# VRR-NUC domain minibinder: mutation log

The target is a VRR-NUC domain-containing protein from Caudoviricetes sp., possibly one domain of a longer chain. The binder is a 92-residue helical minibinder.

Target sequence: MKIAINVQSLRDKGILIFGDENFRGACPKENMASQTLVNQTRIRYPNTVFMHIKNEGKRTKNQIDFDKTMGFRKGASDYLFIGYPTMALEIKQENHKNSTIDTEQIRFLEDVIKSGGIGAVAFGGVASVEAMEYFSINAKKTTWLRGVNAMW

Starting binder sequence: MSKKEKKKKKKKNKKLLKKLEKKFKEIEKEYKEISKDKKTEEDKQTILTAALLFYAIQKNGEDMSSEMLEQILEIFEGLKEELKEIREEKKK

The predicted pose of the binder on its target:
Amino acid sequence: MKIAINVQSLRDKGILIFGDENFRGACPKENMASQTLVNQTRIRYPNTVFMHIKNEGKRTKNQIDFDKTMGFRKGASDYLFIGYPTMALEIKQENHKNSTIDTEQIRFLEDVIKSGGIGAVAFGGVASVEAMEYFSINAKKTTWLRGVNAMW
Amino acid sequence: MSKKEKKKKKKKNKKLLKKLEKKFKEIEKEYKEISKDKKTEEDKQTILTAALLFYAIQKNGEDMSSEMLEQILEIFEGLKEELKEIREEKKK
């Protein structure tokens, strides 16, 4: 169910918030923020292991079985940054009054946090880069990432 | 790419996905064999990362190259080893 974004409610759940929650001006749409994140991560942090999660598209029989096996619900975050801990990042446009959040997206982030991960929401491209920088400072590089040089 | 090359690449990725599923189930087994009262936050983060990676490759499907799938398999090997090291450390 899509609801209006309440930033303090998200913070109360342990979700990290990046961006100016009071911004109300005109701003690019969410996909431009995603492009900024990907481009800046590749340029500034080329060894970062991250990937986009497709939340749309045709689901195969194997994908349905995976959802049942793993217990993951609908509403997966837009990006995963792989580390110790791993970060799940949901991206919204800069002016959050122009957007909604799905209650399933909130529950996904909560589940990540309960398991020891970082759950975050970023409002805009600059905020998304701030979230990536937070991850780069706070997530440890472990031996199991050493042989991986992927920017996905 | 010819039809033959597309079919060969699709078959290779299907084999890699089966290897990834098998390796993920091995990681789950290692985690479940750790006593409930001895599971650390590090153990929980390890299984979370494996689960999220496996979820993501299933959602992304054919957009995953064989090179990307091979790199994730290397990550799964490392995650499995991390669980073993934690258990050996706890036995001391």

Every structure and every outcome below was computed from modeled complexes; nothing was measured.

## The site

The target offers a greasy patch made of F72, L80, F108 and V112. Beside it runs a loop, G83 to T86, with exposed backbone. Further along are I53 and K54, and at the far side W144, L145 and V148. In the starting model, helix 2 of the binder covered the patch and the loop, with L52 on F72, L80 and F108, and Q45 at Y84, P85 and G116. Helix 3 placed I75 and L79 against W144. The starting design was the first reference.

## Step 1: G78W

G78, on helix 3 of the binder, made only slight contact with the target's W144. The mutation put a large aromatic ring there. It underperformed the reference in silico, which stayed unchanged. W78 did pack against W144, but Q45 lost its packing on G116. The bulky ring possibly disturbed the fit more than its new contact repaid.

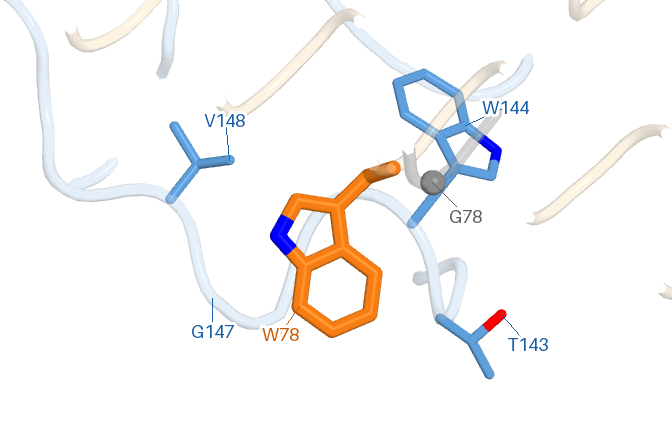
Close-up of G78W, with the old side chain gray, the new one orange and target residues T143, W144, G147 and V148 blue. These views use one predicted model apiece and draw its polar contacts as dashes; the discussion ignores those that don't recur across predictions.

## Step 2: E42K/A51D/L52A

All three sit on helix 2. E42 packed on Y84, A51 on F72, and L52 on F72, L80 and F108. The triple mutant underperformed by a wide margin in silico and was dropped. The model gave no placement firm enough to read new contacts from. A likely factor is the loss of greasy bulk at 52, along with a charge at 51 beside F72, but the three changes cannot be separated.

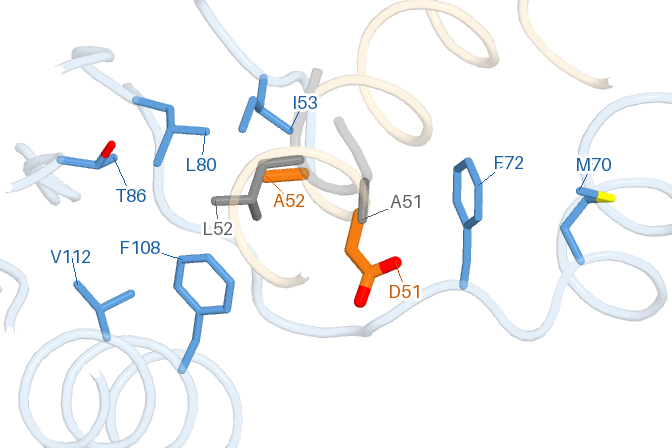
Close-up of L52A and A51D, with target residues I53, M70, F72, L80, T86, F108 and V112.

## Step 3: K44R/Q45N/A51R

K44 brushed S115. Q45 packed on Y84, P85 and G116 and hydrogen-bonded to the backbone of G116, while A51 packed on F72. This combination outperformed the reference in silico and became the new reference. N45 now hydrogen-bonded to the backbone of G83 and T86, keeping Y84 and P85 but giving up G116. R51 lay on M70, and R44 still only brushed S115. The shorter amide at 45 may suit the loop better, though the credit is shared.

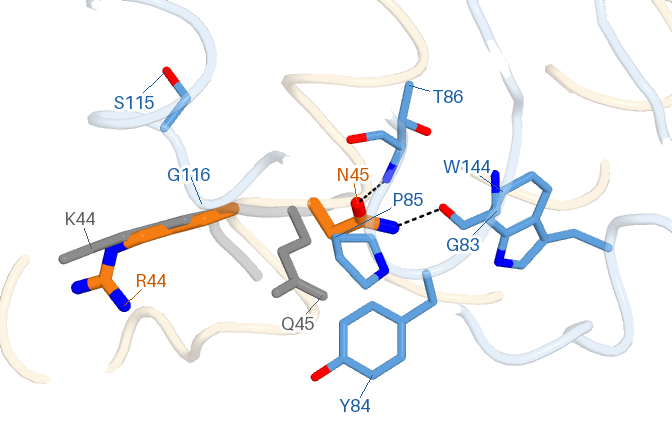
Close-up of Q45N and K44R, with target residues G83, Y84, P85, T86, S115, G116 and W144.

## Step 4: L79Q

L79, on helix 3, packed on W144. The mutation swapped a greasy side chain for a polar one of similar length. In silico it outperformed the reference and replaced it. Q79 kept its packing on W144, T46 gained a hydrogen bond to the same tryptophan, and I72 reached M151. A polar side chain probably suits this spot because W144 has a polar group as well as a greasy face.

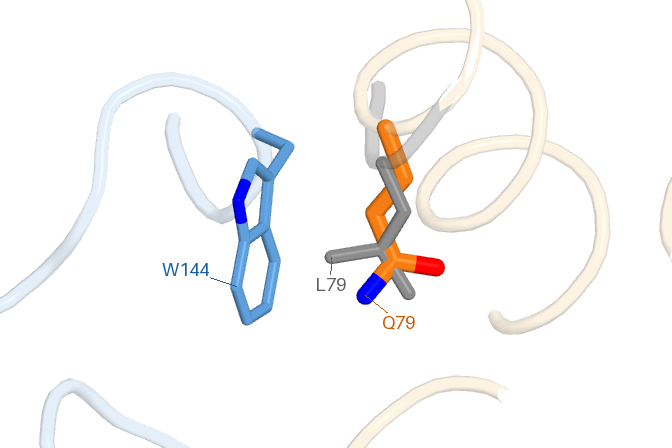
Close-up of L79Q, with target residue W144.

## Step 5: L52S/F54W

L52 now packed on F72, L80, F108 and V112, and its helix 2 neighbor F54 packed on F66. The pair underperformed severely in silico, and the reference stood. No reliable placement came out of the model, so the new contacts are unknown. A small polar serine facing four greasy residues is a plausible cause, but F54W was never tried alone.

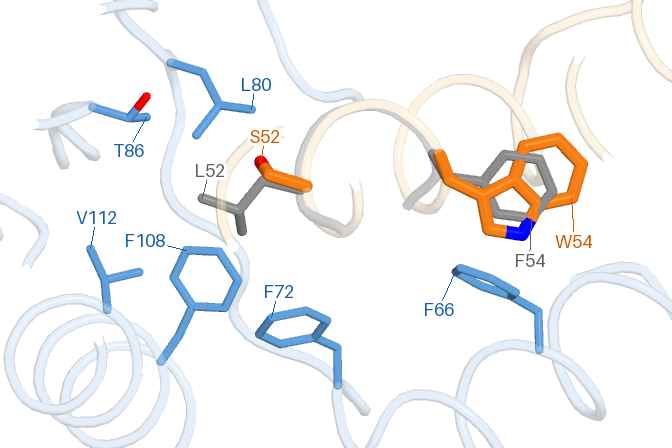
Close-up of L52S and F54W, with the variant laid onto the earlier design's pose and target residues F66, F72, L80, T86, F108 and V112.

## Step 6: R51E/L52F

R51 packed on M70 and F72, next to L52 in the greasy patch. Far behind the reference in silico, this pair was not kept. E51 only grazed R73, and F52 held L80, F108 and V112 but lost F72. Contacts with I53 by A56 and K59 also disappeared. Opposite charges at E51 and R73 would not predict a loss, so the larger ring at 52 may have crowded the patch; the pairing leaves that open.

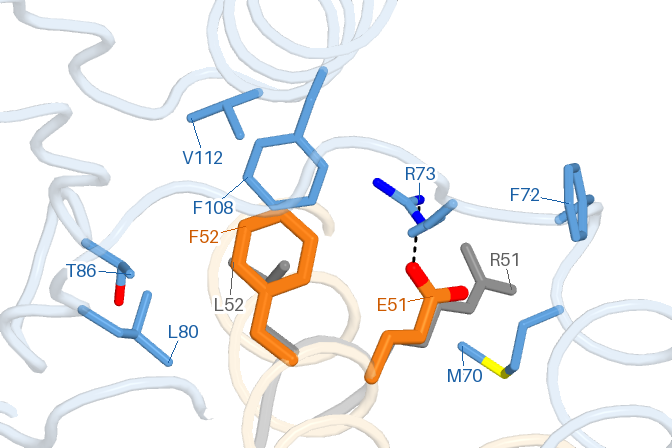
Close-up of L52F and R51E, with target residues M70, F72, R73, L80, T86, F108 and V112.

## Step 7: N45Q/T46V/R51A

N45 held the backbone of G83 and T86, T46 hydrogen-bonded to W144 and packed on it, and R51 covered M70 and F72. The triple mutant underperformed heavily in silico, leaving the reference in place. Q45 went back to the G116 backbone, V46 merely skimmed W144, and A51 touched its neighbors lightly. Valine's side chain cannot hydrogen-bond, which probably explains the lost bond at 46, but not how much of the drop it caused.

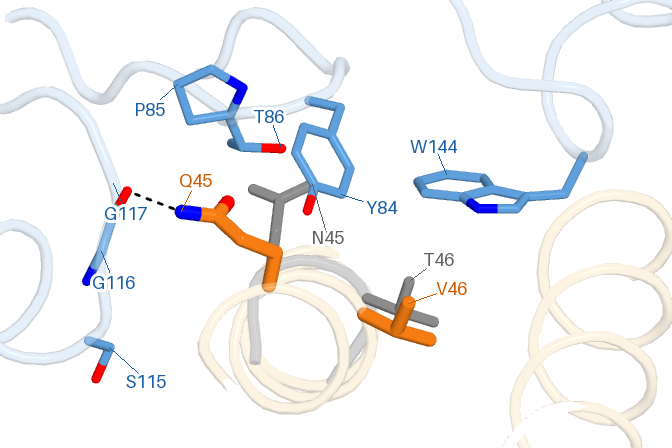
Close-up of N45Q and T46V, with target residues Y84, P85, T86, S115, G116, G117 and W144.

## Step 8: E74I/K90Q

Neither E74 nor K90, both on helix 3, had a steady contact with the target. Together the mutations outperformed the reference in silico and were carried forward. I74 now packed on V148, while Q90 still touched nothing. The backbone of E42 also gained a hydrogen bond to Y84. A greasy side chain beside V148 is the likelier source of the gain, although K90Q was not tested separately.

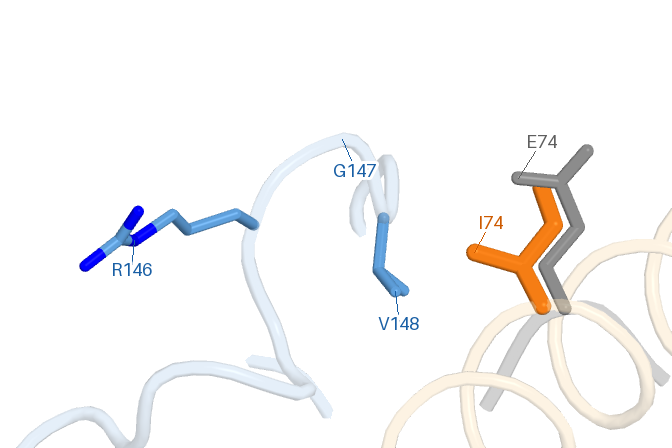
Close-up of E74I, with target residues R146, G147 and V148.

## Step 9: I72Y

I72, on helix 3, packed on M151. Tyrosine brought a larger ring with a polar tip. This single mutation fell far short of the reference in silico and was rejected. Y72 packed on M51 instead of M151, and K59 lost its contact with I53. The compact greasy side chain was probably a better fit in this space than a bulky aromatic one.

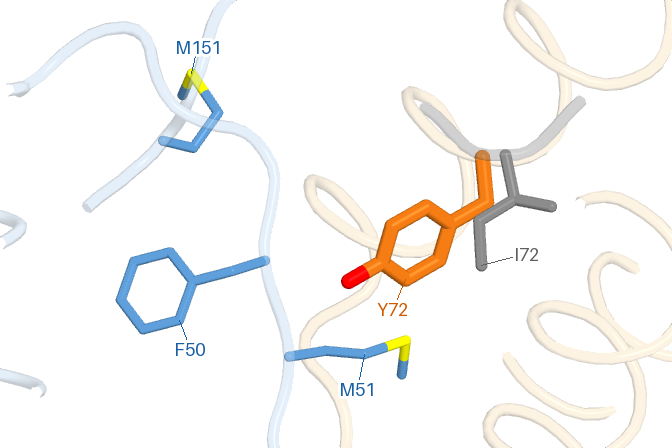
Close-up of I72Y, with target residues F50, M51 and M151.

## Step 10: N45H/I57V/K92Q

N45 was bonded to the backbone of G83 and T86, whereas I57 and K92 had no steady contact with the target. In silico the trio underperformed by a large margin, so the reference did not move. H45 kept both hydrogen bonds and added packing on T86. Elsewhere, the E42 backbone bond to Y84 and the L48 contact with V112 were lost. Those losses seem too small to explain the size of the drop.

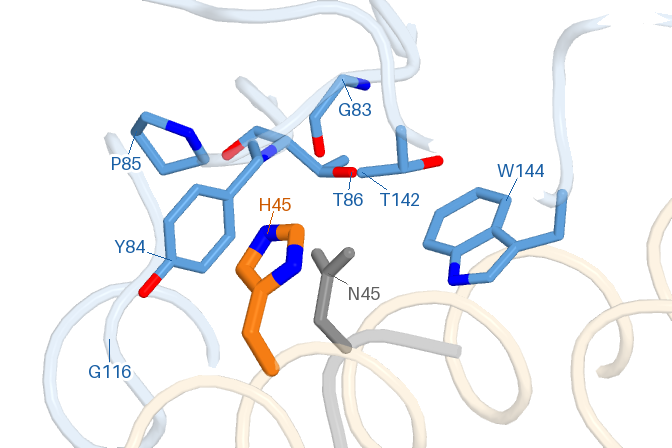
Close-up of N45H, with target residues G83, Y84, P85, T86, G116, T142 and W144.

## Step 11: L48H/N60Q

L48 packed on V112 and S115, and N60 hydrogen-bonded to the backbone of H52 and K54. The double mutant underperformed strongly in silico and was set aside. H48 kept both neighbors, but Q60 held only H52. N45 lost P85, and A56 lost M51 and I53. A more polar ring against V112 and a weaker grip at 60 may both have contributed.

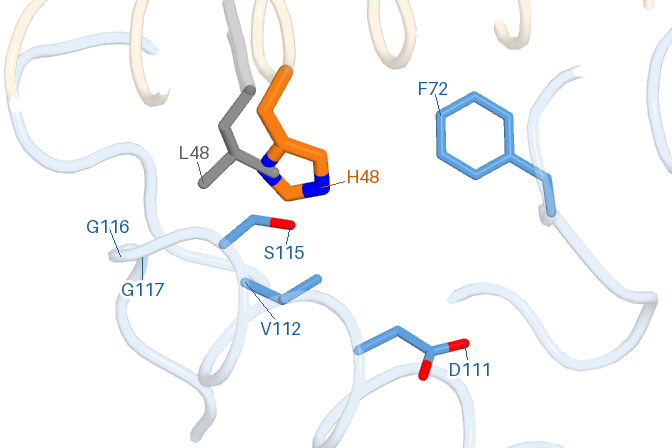
Close-up of L48H, with target residues F72, D111, V112, S115, G116 and G117.

## Step 12: I74L

I74 packed on V148. Leucine has the same size and greasiness in a different shape. In silico the two were practically level, and the reference was retained. L74 packed on V148 just as I74 had, which suggests that greasy character matters more here than exact shape.

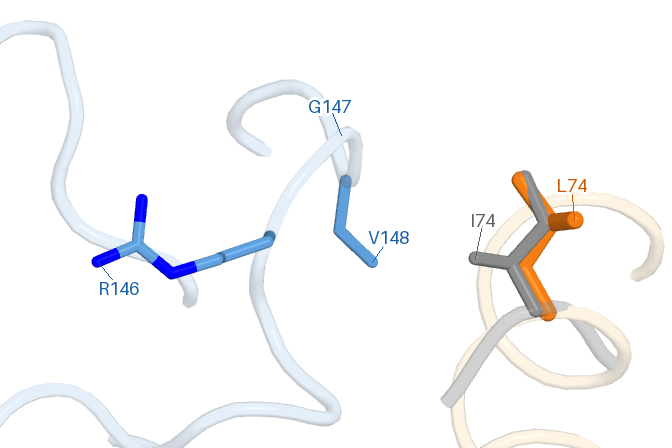
Close-up of I74L, with target residues R146, G147 and V148.

## Step 13: E42M/R44M/L48R

E42 packed on Y84 and bonded to it through its backbone, R44 grazed S115, and L48 covered V112 and S115. The triple mutant trailed the reference by a wide margin in silico and went no further. M42 still packed on Y84 but without the backbone bond, M44 changed little, and R48 lost V112. A charged side chain is a poor match for valine, a probable part of the problem.

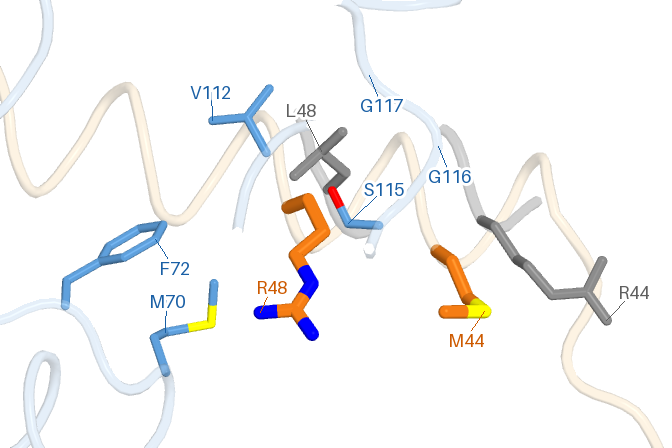
Close-up of L48R and R44M, with target residues M70, F72, V112, S115, G116 and G117.

## Step 14: T49S/L52V

T49 packed on I82 and W144 and hydrogen-bonded to T86, while L52 filled the patch of F72, L80, F108 and V112. Both mutations trimmed the side chain slightly. Even so, the pair underperformed drastically in silico, and the reference held. The model offered no dependable placement to inspect. Lost greasy contact is a reasonable guess, with the two positions inseparable.

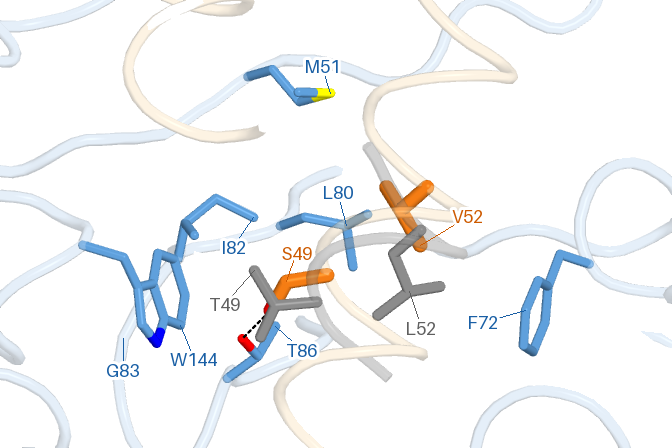
Close-up of L52V and T49S, with target residues M51, F72, L80, I82, G83, T86 and W144.

## Step 15: R51K

In the current reference, R51 only lightly touched F72. Lysine kept the positive charge and the long chain. The result in silico was a tie, so the reference was kept. K51 packed on F72, a small gain in contact that did not change the prediction. The shared charge and length probably make the two interchangeable.

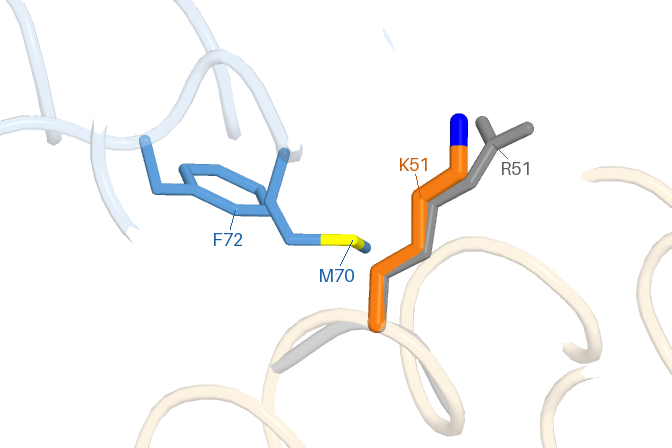
Close-up of R51K, with target residues M70 and F72.

## Step 16: N45Q/K59Q

N45 held the G83 and T86 backbone, and K59 packed on I53. The pair underperformed in silico, though less severely than many others, and was discarded. Q45 swapped its bonds for one to the G116 backbone, as in step 7. Q59 kept I53 and gained a hydrogen bond to the backbone of K54. That gain did not rescue the design, so the longer amide at 45 is a suspect, but not a proven one.

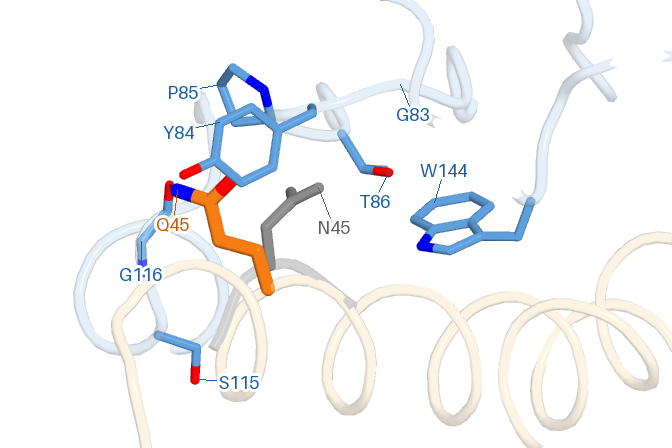
Close-up of N45Q, with target residues G83, Y84, P85, T86, S115, G116 and W144.

## Step 17: E41G/L48F/Q79R

E41 brushed Y84, L48 packed on V112 and S115, and Q79 packed on W144. The trio was far inferior to the reference in silico and was not adopted. The whole binder shifted on the target. F48 kept its neighbors, but R79 bonded to T142 instead of packing on W144, and T46 lost its bond to W144. Added bulk at 48 may have forced the shift, but any of the three could be responsible.

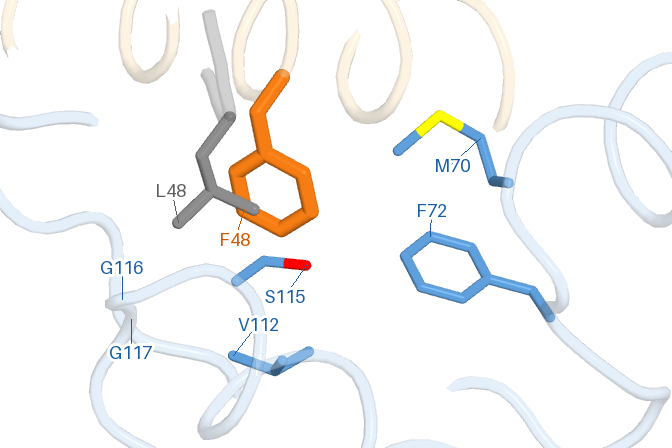
Close-up of L48F, with target residues M70, F72, V112, S115, G116 and G117.

## Step 18: N45D/G78L/Q79L

N45 bonded to the backbone of G83 and T86, G78 lightly touched W144, and Q79 packed on it. This combination underperformed markedly in silico, and the reference stayed as it was. D45 lost both backbone bonds and P85. L78 and L79 both packed on W144, yet T46 lost its hydrogen bond there. Replacing a neutral amide with a negative charge probably cost the loop contacts.

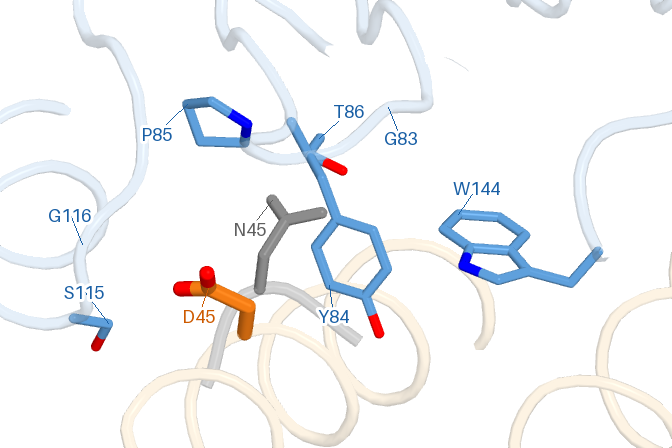
Close-up of N45D, with target residues G83, Y84, P85, T86, S115, G116 and W144.

## Final design

The last reference, carried since step 8, was the best design overall. It differs from the start by K44R, Q45N, A51R, E74I, L79Q and K90Q, and it outperformed the start by a wide margin in silico. Whether it binds in reality is unknown.

Final binder sequence: MSKKEKKKKKKKNKKLLKKLEKKFKEIEKEYKEISKDKKTEEDRNTILTARLLFYAIQKNGEDMSSEMLEQILIIFEGQKEELKEIREEQKK

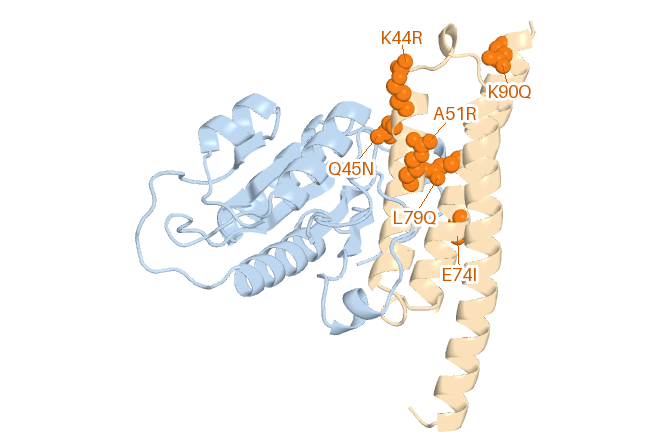
The whole final complex, with the target pale blue, the binder pale orange and the side chains that differ from the start shown as orange spheres.

## What this target wants from a binder

The predictions favor a greasy center on helix 2. Leucine at 52 faces F72, L80, F108 and V112, and every replacement tried (A, S, F, V) did far worse, though always alongside another mutation. Leucine at 48 follows the same pattern against V112 and S115, where H, R and F all came in losing combinations.

Around that center, the predictions favor polar side chains that meet the target's exposed backbone. N45 serves G83 and T86, and Q, H and D there all fell behind in company; since H kept the bonds, they are not the whole story. N60 serves H52 and K54. T46 and T49 reach W144 and T86, and are best left alone until tested singly. At 51, arginine and lysine are equivalent, while an acid there appeared only in designs that failed badly in silico.

On helix 3, W144 favors glutamine over leucine at 79, one of the few clean single comparisons. Position 74 wants a greasy side chain for V148, isoleucine or leucine alike. Position 72 wants isoleucine rather than tyrosine, and 78 is better as glycine than tryptophan. The main things to avoid are polar or charged groups facing the greasy patch, and large rings forced into spaces that are already well filled. More contact alone is no guide, since W78 gained packing and still lost ground.